Antibody Fv variants against a halobacterial cupin

The Fv covered a surface of strands and adjoining loops on a cupin domain-containing protein from Halobacteria, where acidic side chains and arginines lay among small hydrophobic patches. All structures and binding effects described here were computed, and nothing was measured.

Target sequence: MDGITVTTQAELEEPDRTVDVSRQVVFETEDTIMIQSRVAGGVTTRWHHNGDRHVYGYVVKGHAILEYGPTGDASIDLDAGDFVYVPPQTIRRVVNPTDEDWTIVISFIGSGPPAVSVDGPQSEVE

Starting Fv: VH: EVQLVQSGAEVKKPGASVKVSCKASGYTFTKHPIHWVRQAPGQGLEWIGGINAKYGLTVYRRKFQGRVTMTADTSTSTVYMELSSLRSEDTAVYYCARESDRYGFDVWGQGTLVTVSS VL: DVQVTQSPSSLSASVGDRVTITCRSSQSVSDFYGENDISWYLHKPGKAPQLLIYEASNRASGVPDRFSGSGSGTDFTLTISSLQPEDFATYYCMQSLSRPYTFGQGTKVEIK

The two are predicted to dock like this:
Amino acid sequence: MDGITVTTQAELEEPDRTVDVSRQVVFETEDTIMIQSRVAGGVTTRWHHNGDRHVYGYVVKGHAILEYGPTGDASIDLDAGDFVYVPPQTIRRVVNPTDEDWTIVISFIGSGPPAVSVDGPQSEVE
Amino acid sequence: EVQLVQSGAEVKKPGASVKVSCKASGYTFTKHPIHWVRQAPGQGLEWIGGINAKYGLTVYRRKFQGRVTMTADTSTSTVYMELSSLRSEDTAVYYCARESDRYGFDVWGQGTLVTVSS
Amino acid sequence: DVQVTQSPSSLSASVGDRVTITCRSSQSVSDFYGENDISWYLHKPGKAPQLLIYEASNRASGVPDRFSGSGSGTDFTLTISSLQPEDFATYYCMQSLSRPYTFGQGTKVEIK
Repeated sequence: MDGITVTTQAELEEPDRTVDVSRQVVFETEDTIMIQSRVAGGVTTRWHHNGDRHVYGYVVKGHAILEYGPTGDASIDLDAGDFVYVPPQTIRRVVNPTDEDWTIVISFIGSGPPAVSVDGPQSEVE
Repeated sequence: EVQLVQSGAEVKKPGASVKVSCKASGYTFTKHPIHWVRQAPGQGLEWIGGINAKYGLTVYRRKFQGRVTMTADTSTSTVYMELSSLRSEDTAVYYCARESDRYGFDVWGQGTLVTVSS
Repeated sequence: DVQVTQSPSSLSASVGDRVTITCRSSQSVSDFYGENDISWYLHKPGKAPQLLIYEASNRASGVPDRFSGSGSGTDFTLTISSLQPEDFATYYCMQSLSRPYTFGQGTKVEIK
């Protein structure tokens, strides 16, 4: 019997607060991975892209800065309540300039790895 | 050429403070965090903390919290580390190091000897 | 805190020897991107440390081919395939998965 599935916050494993970036898989289906991700206060993530996947996000808590563009100089604020779309092959990184966690729910739509590290903002994308 | 050049050796008494400078050149100063690492005589390397100069963000190892302050002057591309309430066990060589985009410390300063003696 | 432990503490070797140094972390250092956050450094007295290996297995720019890193999870190895006179030094691993960042205690490689 196919049915509605719910995962509650209480059912998710508590993230390790000492790691810079953590994720909790909420759902995974054939073409979709949904996660809840945390970026600790004061953290800058690696430069990365999302391969062939479309990224749809909702910021649950906190404030972060998304850095992007060919020199890494472009930026946009990501605050609690914001909705985010990132197209395929977009190189970016996240900076949490606060002392508090930044939390986002993300759906990766498509195929292949959802996050691929690169050497910098000018890195070649396949 | 990417370089980090530190200020000269210091001799201090217990209870004093020391401020070590680290001047960066050869890259865009604000694009890479600077970390501080020390080595006491006969000991290994110990991470103290780091600073992201673009956003003024600092992180300190817990044992130094309250005694260490890291600041940056973007107009001179210089990071400072100040350590207060000095003790004899703070005698060490202090290094600044640049964090690469892949998180390794790829460029290091020459080191600054700080000696704490009564 | 994540601790890293090196073995051996010291070793004696001759030019041309293969040298293997291990680094074990108290917990996995694999990050969100699937990279192992271990780096290796060479340090000589009176000189600044030098980055050899980042992300467990990637050689830093300008580092000779004789240096290689391997491992995953909690167990990591630095290998020097044919020791050269300039390789007598102390070697450190560092984890950068979580704060505080921590170094191994060091491995001193001495000439026999």

Binder residues carry HC or LC for the heavy or light chain, and residues without a prefix belong to the target. Numbering is sequential along each chain.

In the starting model, target R46 formed salt bridges with LC D31, LC D37 and LC E55. CDR-H3 ran along T44 to W47 and reached V118 and D119, while CDR-H2 covered I65, E67, V95 and P97. LC F32 lay against V21, R23 and I35, and CDR-L3 met the loop from T18 to D20. Each mutant was compared with the parent sequence, meaning the best design up to that point.

1. HC R102→L, in CDR-H3, was predicted to be neutral and was not kept. The arginine had touched V118 and formed a salt bridge with D119, but also sat near the positive charge of R46. Leucine simply rested against D119, and HC D101 lost its salt bridge to R93. Relief of repulsion may have offset the lost attraction.

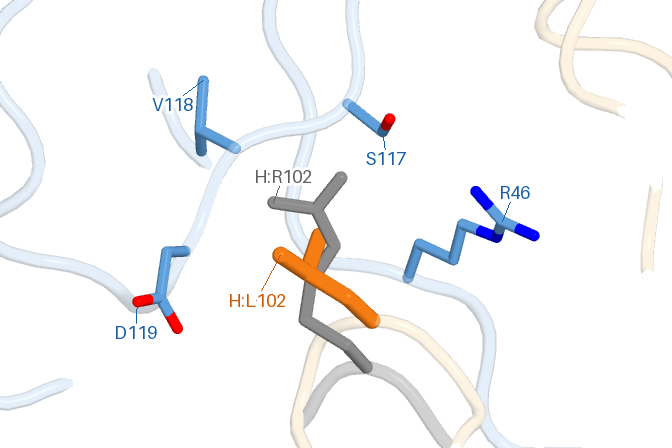
HC R102→L, with the old side chain in gray, the new one in orange, and target R46, S117, V118 and D119 in blue. Dashes in these pictures mark polar contacts in a single prediction; only those that persist from model to model count as bonds in the text.

2. HC R102→K together with LC Y33→K, in CDR-L1, gave a poorer predicted binder, and the parent sequence stood. The mutations replaced the arginine beside V118 and D119 and the ring that lay against R46, H48 and A115. The mutant could not be placed reliably on the target, so there were no new contacts to explain the decline or assign it to either lysine.

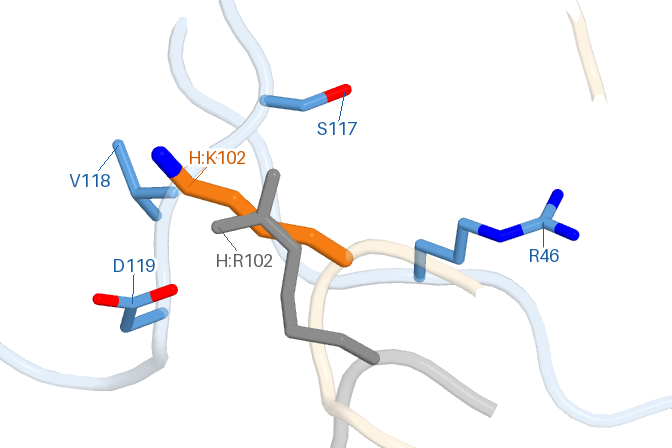
HC R102→K beside target R46, S117, V118 and D119.

3. HC L57→V, in CDR-H2, raised predicted affinity and was carried forward. Valine touched G42 and P97 just as leucine had, and HC D101 gained contact with G120. A shorter side chain may have fitted more easily against these loops, although the local contacts showed no clear cause.

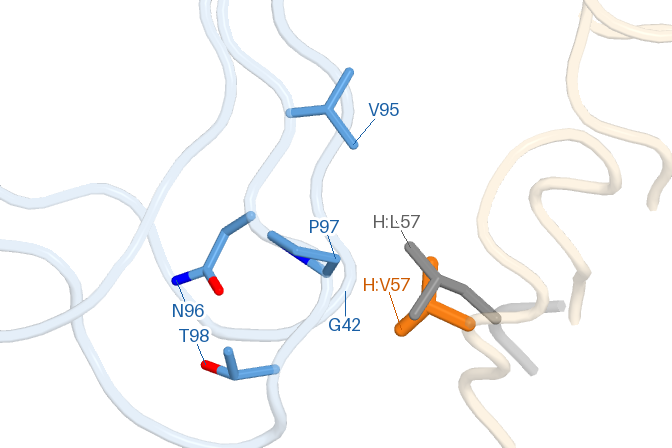
HC L57→V with target G42 and V95 to T98.

4. LC L97→I, in CDR-L3, scored level with the parent sequence and was set aside. Contact with V19 disappeared, while the main-chain hydrogen bond to D20 survived. That bond needs no particular side chain, which may explain the tolerance.

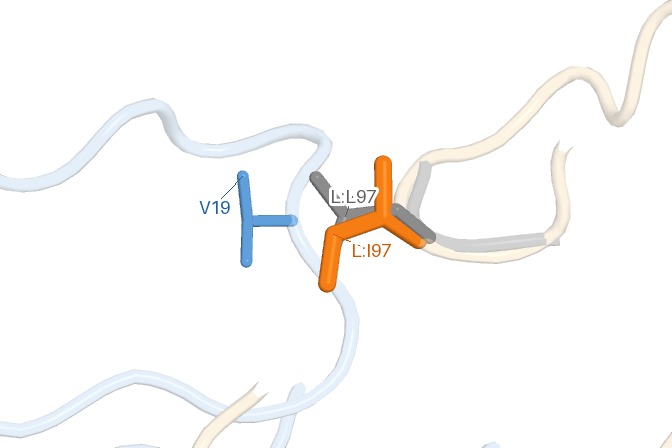
LC L97→I next to target V19.

5. With HC Y103→Q, in CDR-H3, the modelled interaction got stronger, and this mutant became the parent sequence. Tyrosine had lain against T45 and R46 and hydrogen-bonded to the T44 backbone, whereas glutamine kept only the R46 contact. LC Q27 lost its hydrogen bond to D16, but HC D101 gained a backbone-to-backbone bond with W47. The benefit may therefore have come from how the loop settled against the target.

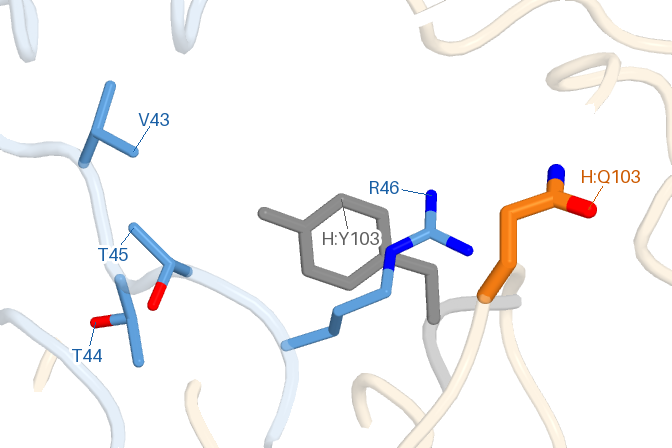
HC Y103→Q along target V43, T44, T45 and R46.

6. LC E35→Y in CDR-L1 and LC Y101→K in CDR-L3 were jointly predicted to be beneficial, and both were kept. The glutamate had only grazed R46 and S117, and the tyrosine replacing it lay against both. At LC 101, lysine exchanged a hydrogen bond to D20 for a salt bridge. LC D31 also switched its salt bridge from R46 to R23. Fuller packing and better charge pairing were both plausible causes, but neither mutation was tested alone.

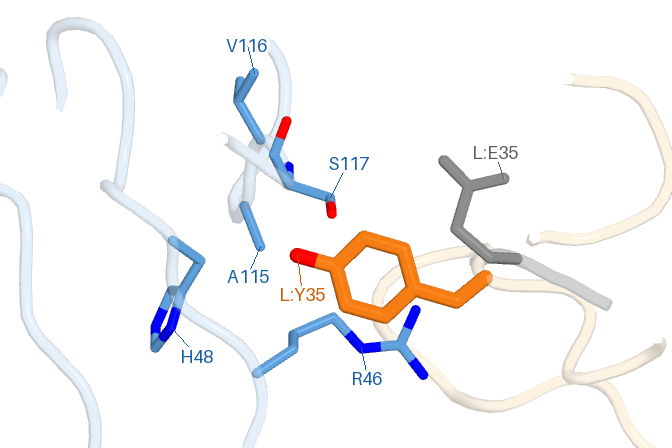
LC E35→Y near target R46, H48 and A115 to S117.

7. HC V57→A left predicted affinity about the same, so valine stayed. Alanine still reached P97 but no longer touched G42. Taken with mutant 3, this suggested that the site suited side chains smaller than leucine and depended little on their contact with G42.

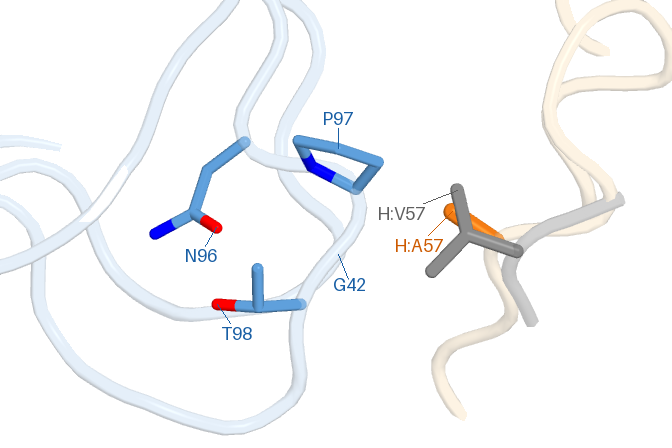
HC V57→A with target G42, N96, P97 and T98.

8. LC Y33→R was predicted to be neutral and was not adopted. In the parent sequence, the tyrosine now lay against R23, F108 and A115. Arginine instead touched P114 and formed a salt bridge with E28. Nearby, LC Y35 gained hydrogen bonds to the backbone of A115 and V116, while LC F32 lost V25 and I33. Polar gains apparently balanced hydrophobic losses.

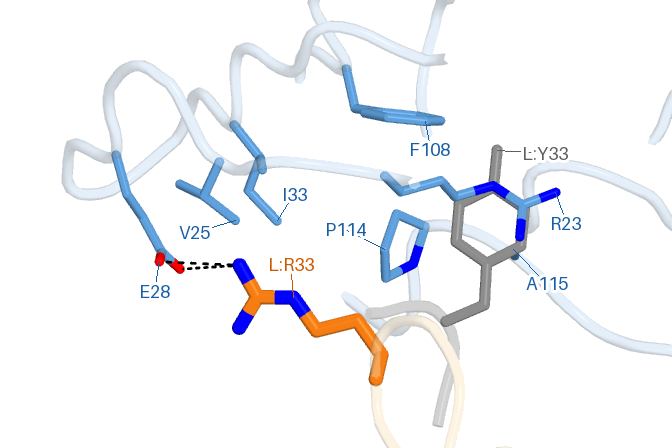
LC Y33→R among target R23, E28, F108, P114 and A115.

9. The CDR-L1 pair LC F32→L and LC Y33→K scored about the same as the parent sequence, which was retained. Phenylalanine had covered V25, I33, I35, F108 and P114, whereas leucine lay along R23, Q24 and V25. Lysine kept the tyrosine's partners, presumably through its long aliphatic stem, despite bringing a positive charge near R23. Neither aromatic ring seemed essential in this background.

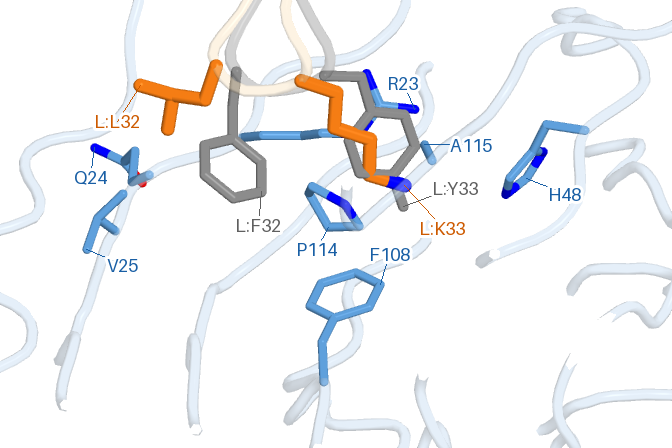
LC F32→L and LC Y33→K with target R23 to V25, F108, P114 and A115.

10. LC R99→A, in CDR-L3, made little difference to the modelled interaction and was not kept. Arginine had formed a salt bridge with D20 and hydrogen bonds to the backbone of T18 and G41. Alanine offered only a bond from its own backbone to D20. With LC K101 already paired to D20, another positive partner may have been redundant.

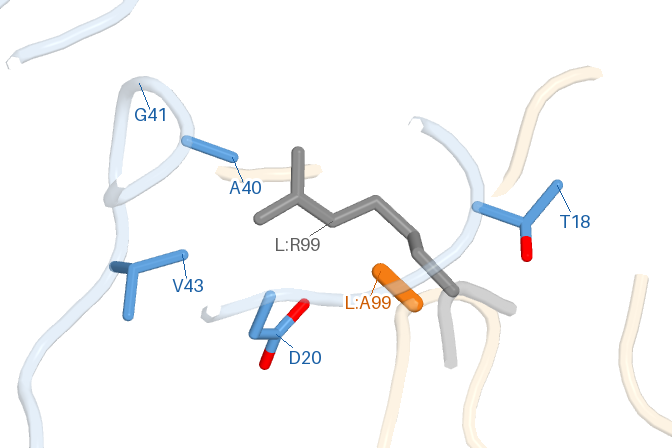
LC R99→A near target T18, D20, A40, G41 and V43.

11. HC P33→F, in CDR-H1, combined with LC Y33→Q scored far below the parent sequence and was discarded. Phenylalanine touched T44 as proline had. Glutamine gave up R23 and F108 and hydrogen-bonded to S117 and the A115 backbone. Elsewhere, HC D101 lost its main-chain bond to W47. Since LC 33 had tolerated other residues, suspicion fell on the bulky ring replacing a rigid proline, but the pair did not isolate it.

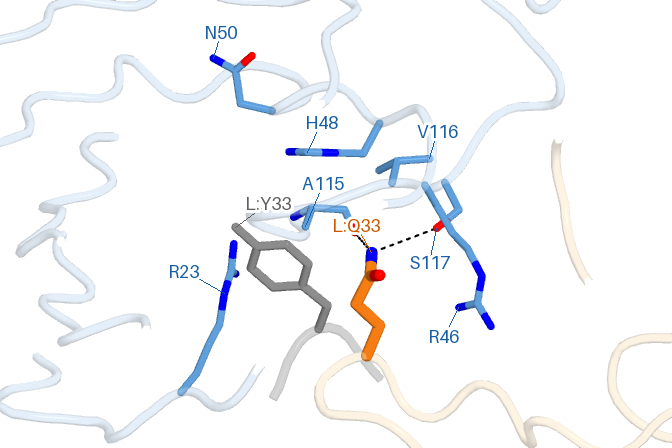
LC Y33→Q with target R23, R46, H48 and A115 to S117.

12. HC Q103→W was neither a better nor a poorer predicted binder, and glutamine remained. The glutamine by now only brushed R46, while tryptophan spread across V21, T45 and R46 and hydrogen-bonded to the T44 backbone. The added contact brought no predicted gain. Because a large ring was tolerated, size alone was unlikely to explain the earlier advantage of glutamine over tyrosine.

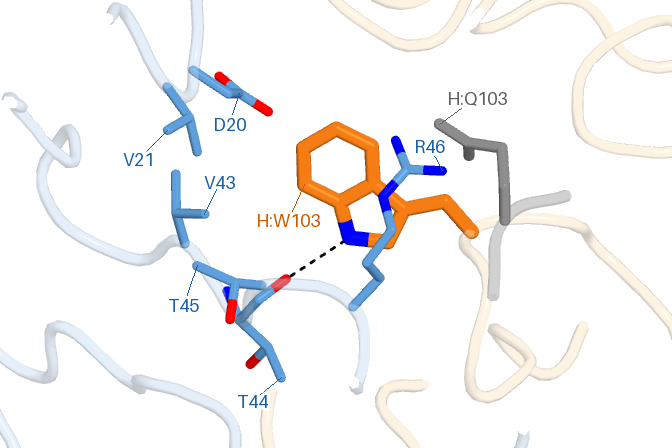
HC Q103→W beside target D20, V21 and V43 to R46.

13. Predicted affinity was lower with HC R102→F, so arginine was retained. Phenylalanine still lay along S117, V118 and D119, but the hydrogen bonds to S117 and R46 were gone. HC D101 also exchanged its backbone-to-backbone bond with W47 for a different hydrogen bond to that residue. Leucine had been neutral in an earlier parent sequence, so lost charge seemed an incomplete explanation, and the rigid ring may have disturbed the loop.

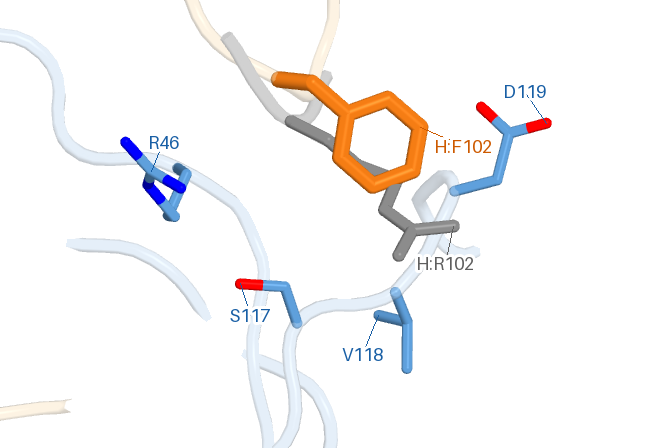
HC R102→F beside target R46, S117, V118 and D119.

14. HC Y55→P, in CDR-H2, with LC Y35→N was predicted to be strongly deleterious, and neither was kept. HC Y55 had covered I65, E67, V95 and P97 and hydrogen-bonded to E67, whereas proline reached only P97. At LC 35, asparagine hydrogen-bonded to S117 but lost the ring's packing against it and R46. The main-chain bond between HC D101 and W47 disappeared too. Lost aromatic surface and proline's constraint on the backbone could both have contributed, in unknown shares.

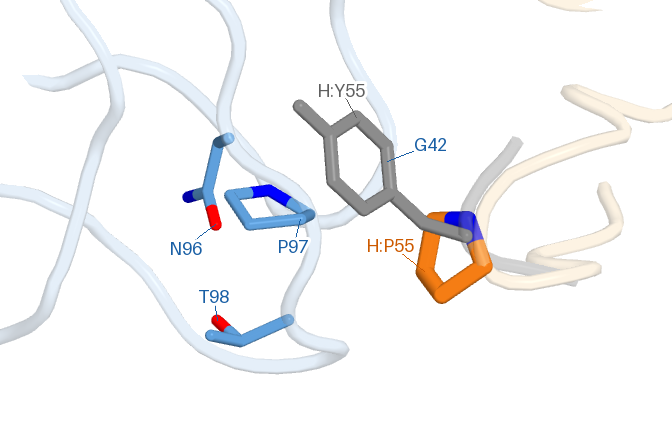
HC Y55→P near target G42 and N96 to T98, with the old binder laid onto the new pose.

15. LC S98→V, in CDR-L3, left the modelled interaction essentially unchanged and was not carried forward. Both side chains touched T18, suggesting that this contact did not need the serine hydroxyl.

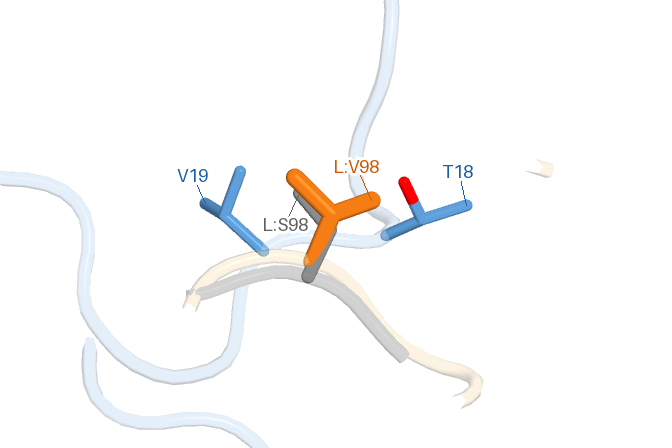
LC S98→V next to target T18 and V19.

The best design in the series was mutant 6, which carried HC L57→V, HC Y103→Q, LC E35→Y and LC Y101→K. It was a far better predicted binder than the starting Fv, and its interface was modelled with confidence.

Final Fv: VH: EVQLVQSGAEVKKPGASVKVSCKASGYTFTKHPIHWVRQAPGQGLEWIGGINAKYGVTVYRRKFQGRVTMTADTSTSTVYMELSSLRSEDTAVYYCARESDRQGFDVWGQGTLVTVSS VL: DVQVTQSPSSLSASVGDRVTITCRSSQSVSDFYGYNDISWYLHKPGKAPQLLIYEASNRASGVPDRFSGSGSGTDFTLTISSLQPEDFATYYCMQSLSRPKTFGQGTKVEIK

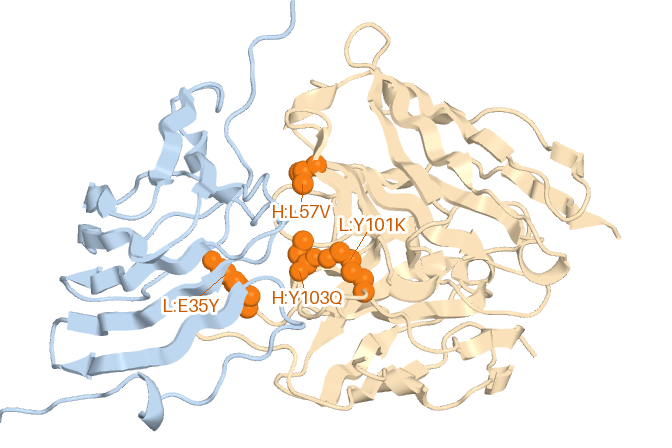
The whole final complex, with the target in pale blue, the binder in pale orange and the side chains that differ from the start as orange spheres.

Overall, the predictions favored a binder that paired with the target's charges and laid tyrosines on its exposed surface. In the final model, acidic LC D37 and LC E55 met R46, LC D31 met R23, and HC K31 and HC K54 met D73 and E67, although none of these positions was varied. Tyrosine at LC 35, against R46 and S117, and lysine at LC 101, against D20, were favored as a pair. HC Y55 covered the patch around I65 and V95, and nearby HC 57 did best with a small side chain, valine or alanine, against P97.

In CDR-H3, the predictions favored arginine over phenylalanine at HC 102 and glutamine over tyrosine at HC 103, where tryptophan did about as well as glutamine. The main-chain bond from HC D101 to W47 seemed worth preserving, since it appeared with one predicted gain and vanished in several losses. LC 32, LC 33 and LC 97 to 99 each accepted substitutions without predicted benefit. The changes to avoid were phenylalanine at HC 102, lysines at both HC 102 and LC 33, and above all the pairs HC P33→F with LC Y33→Q and HC Y55→P with LC Y35→N.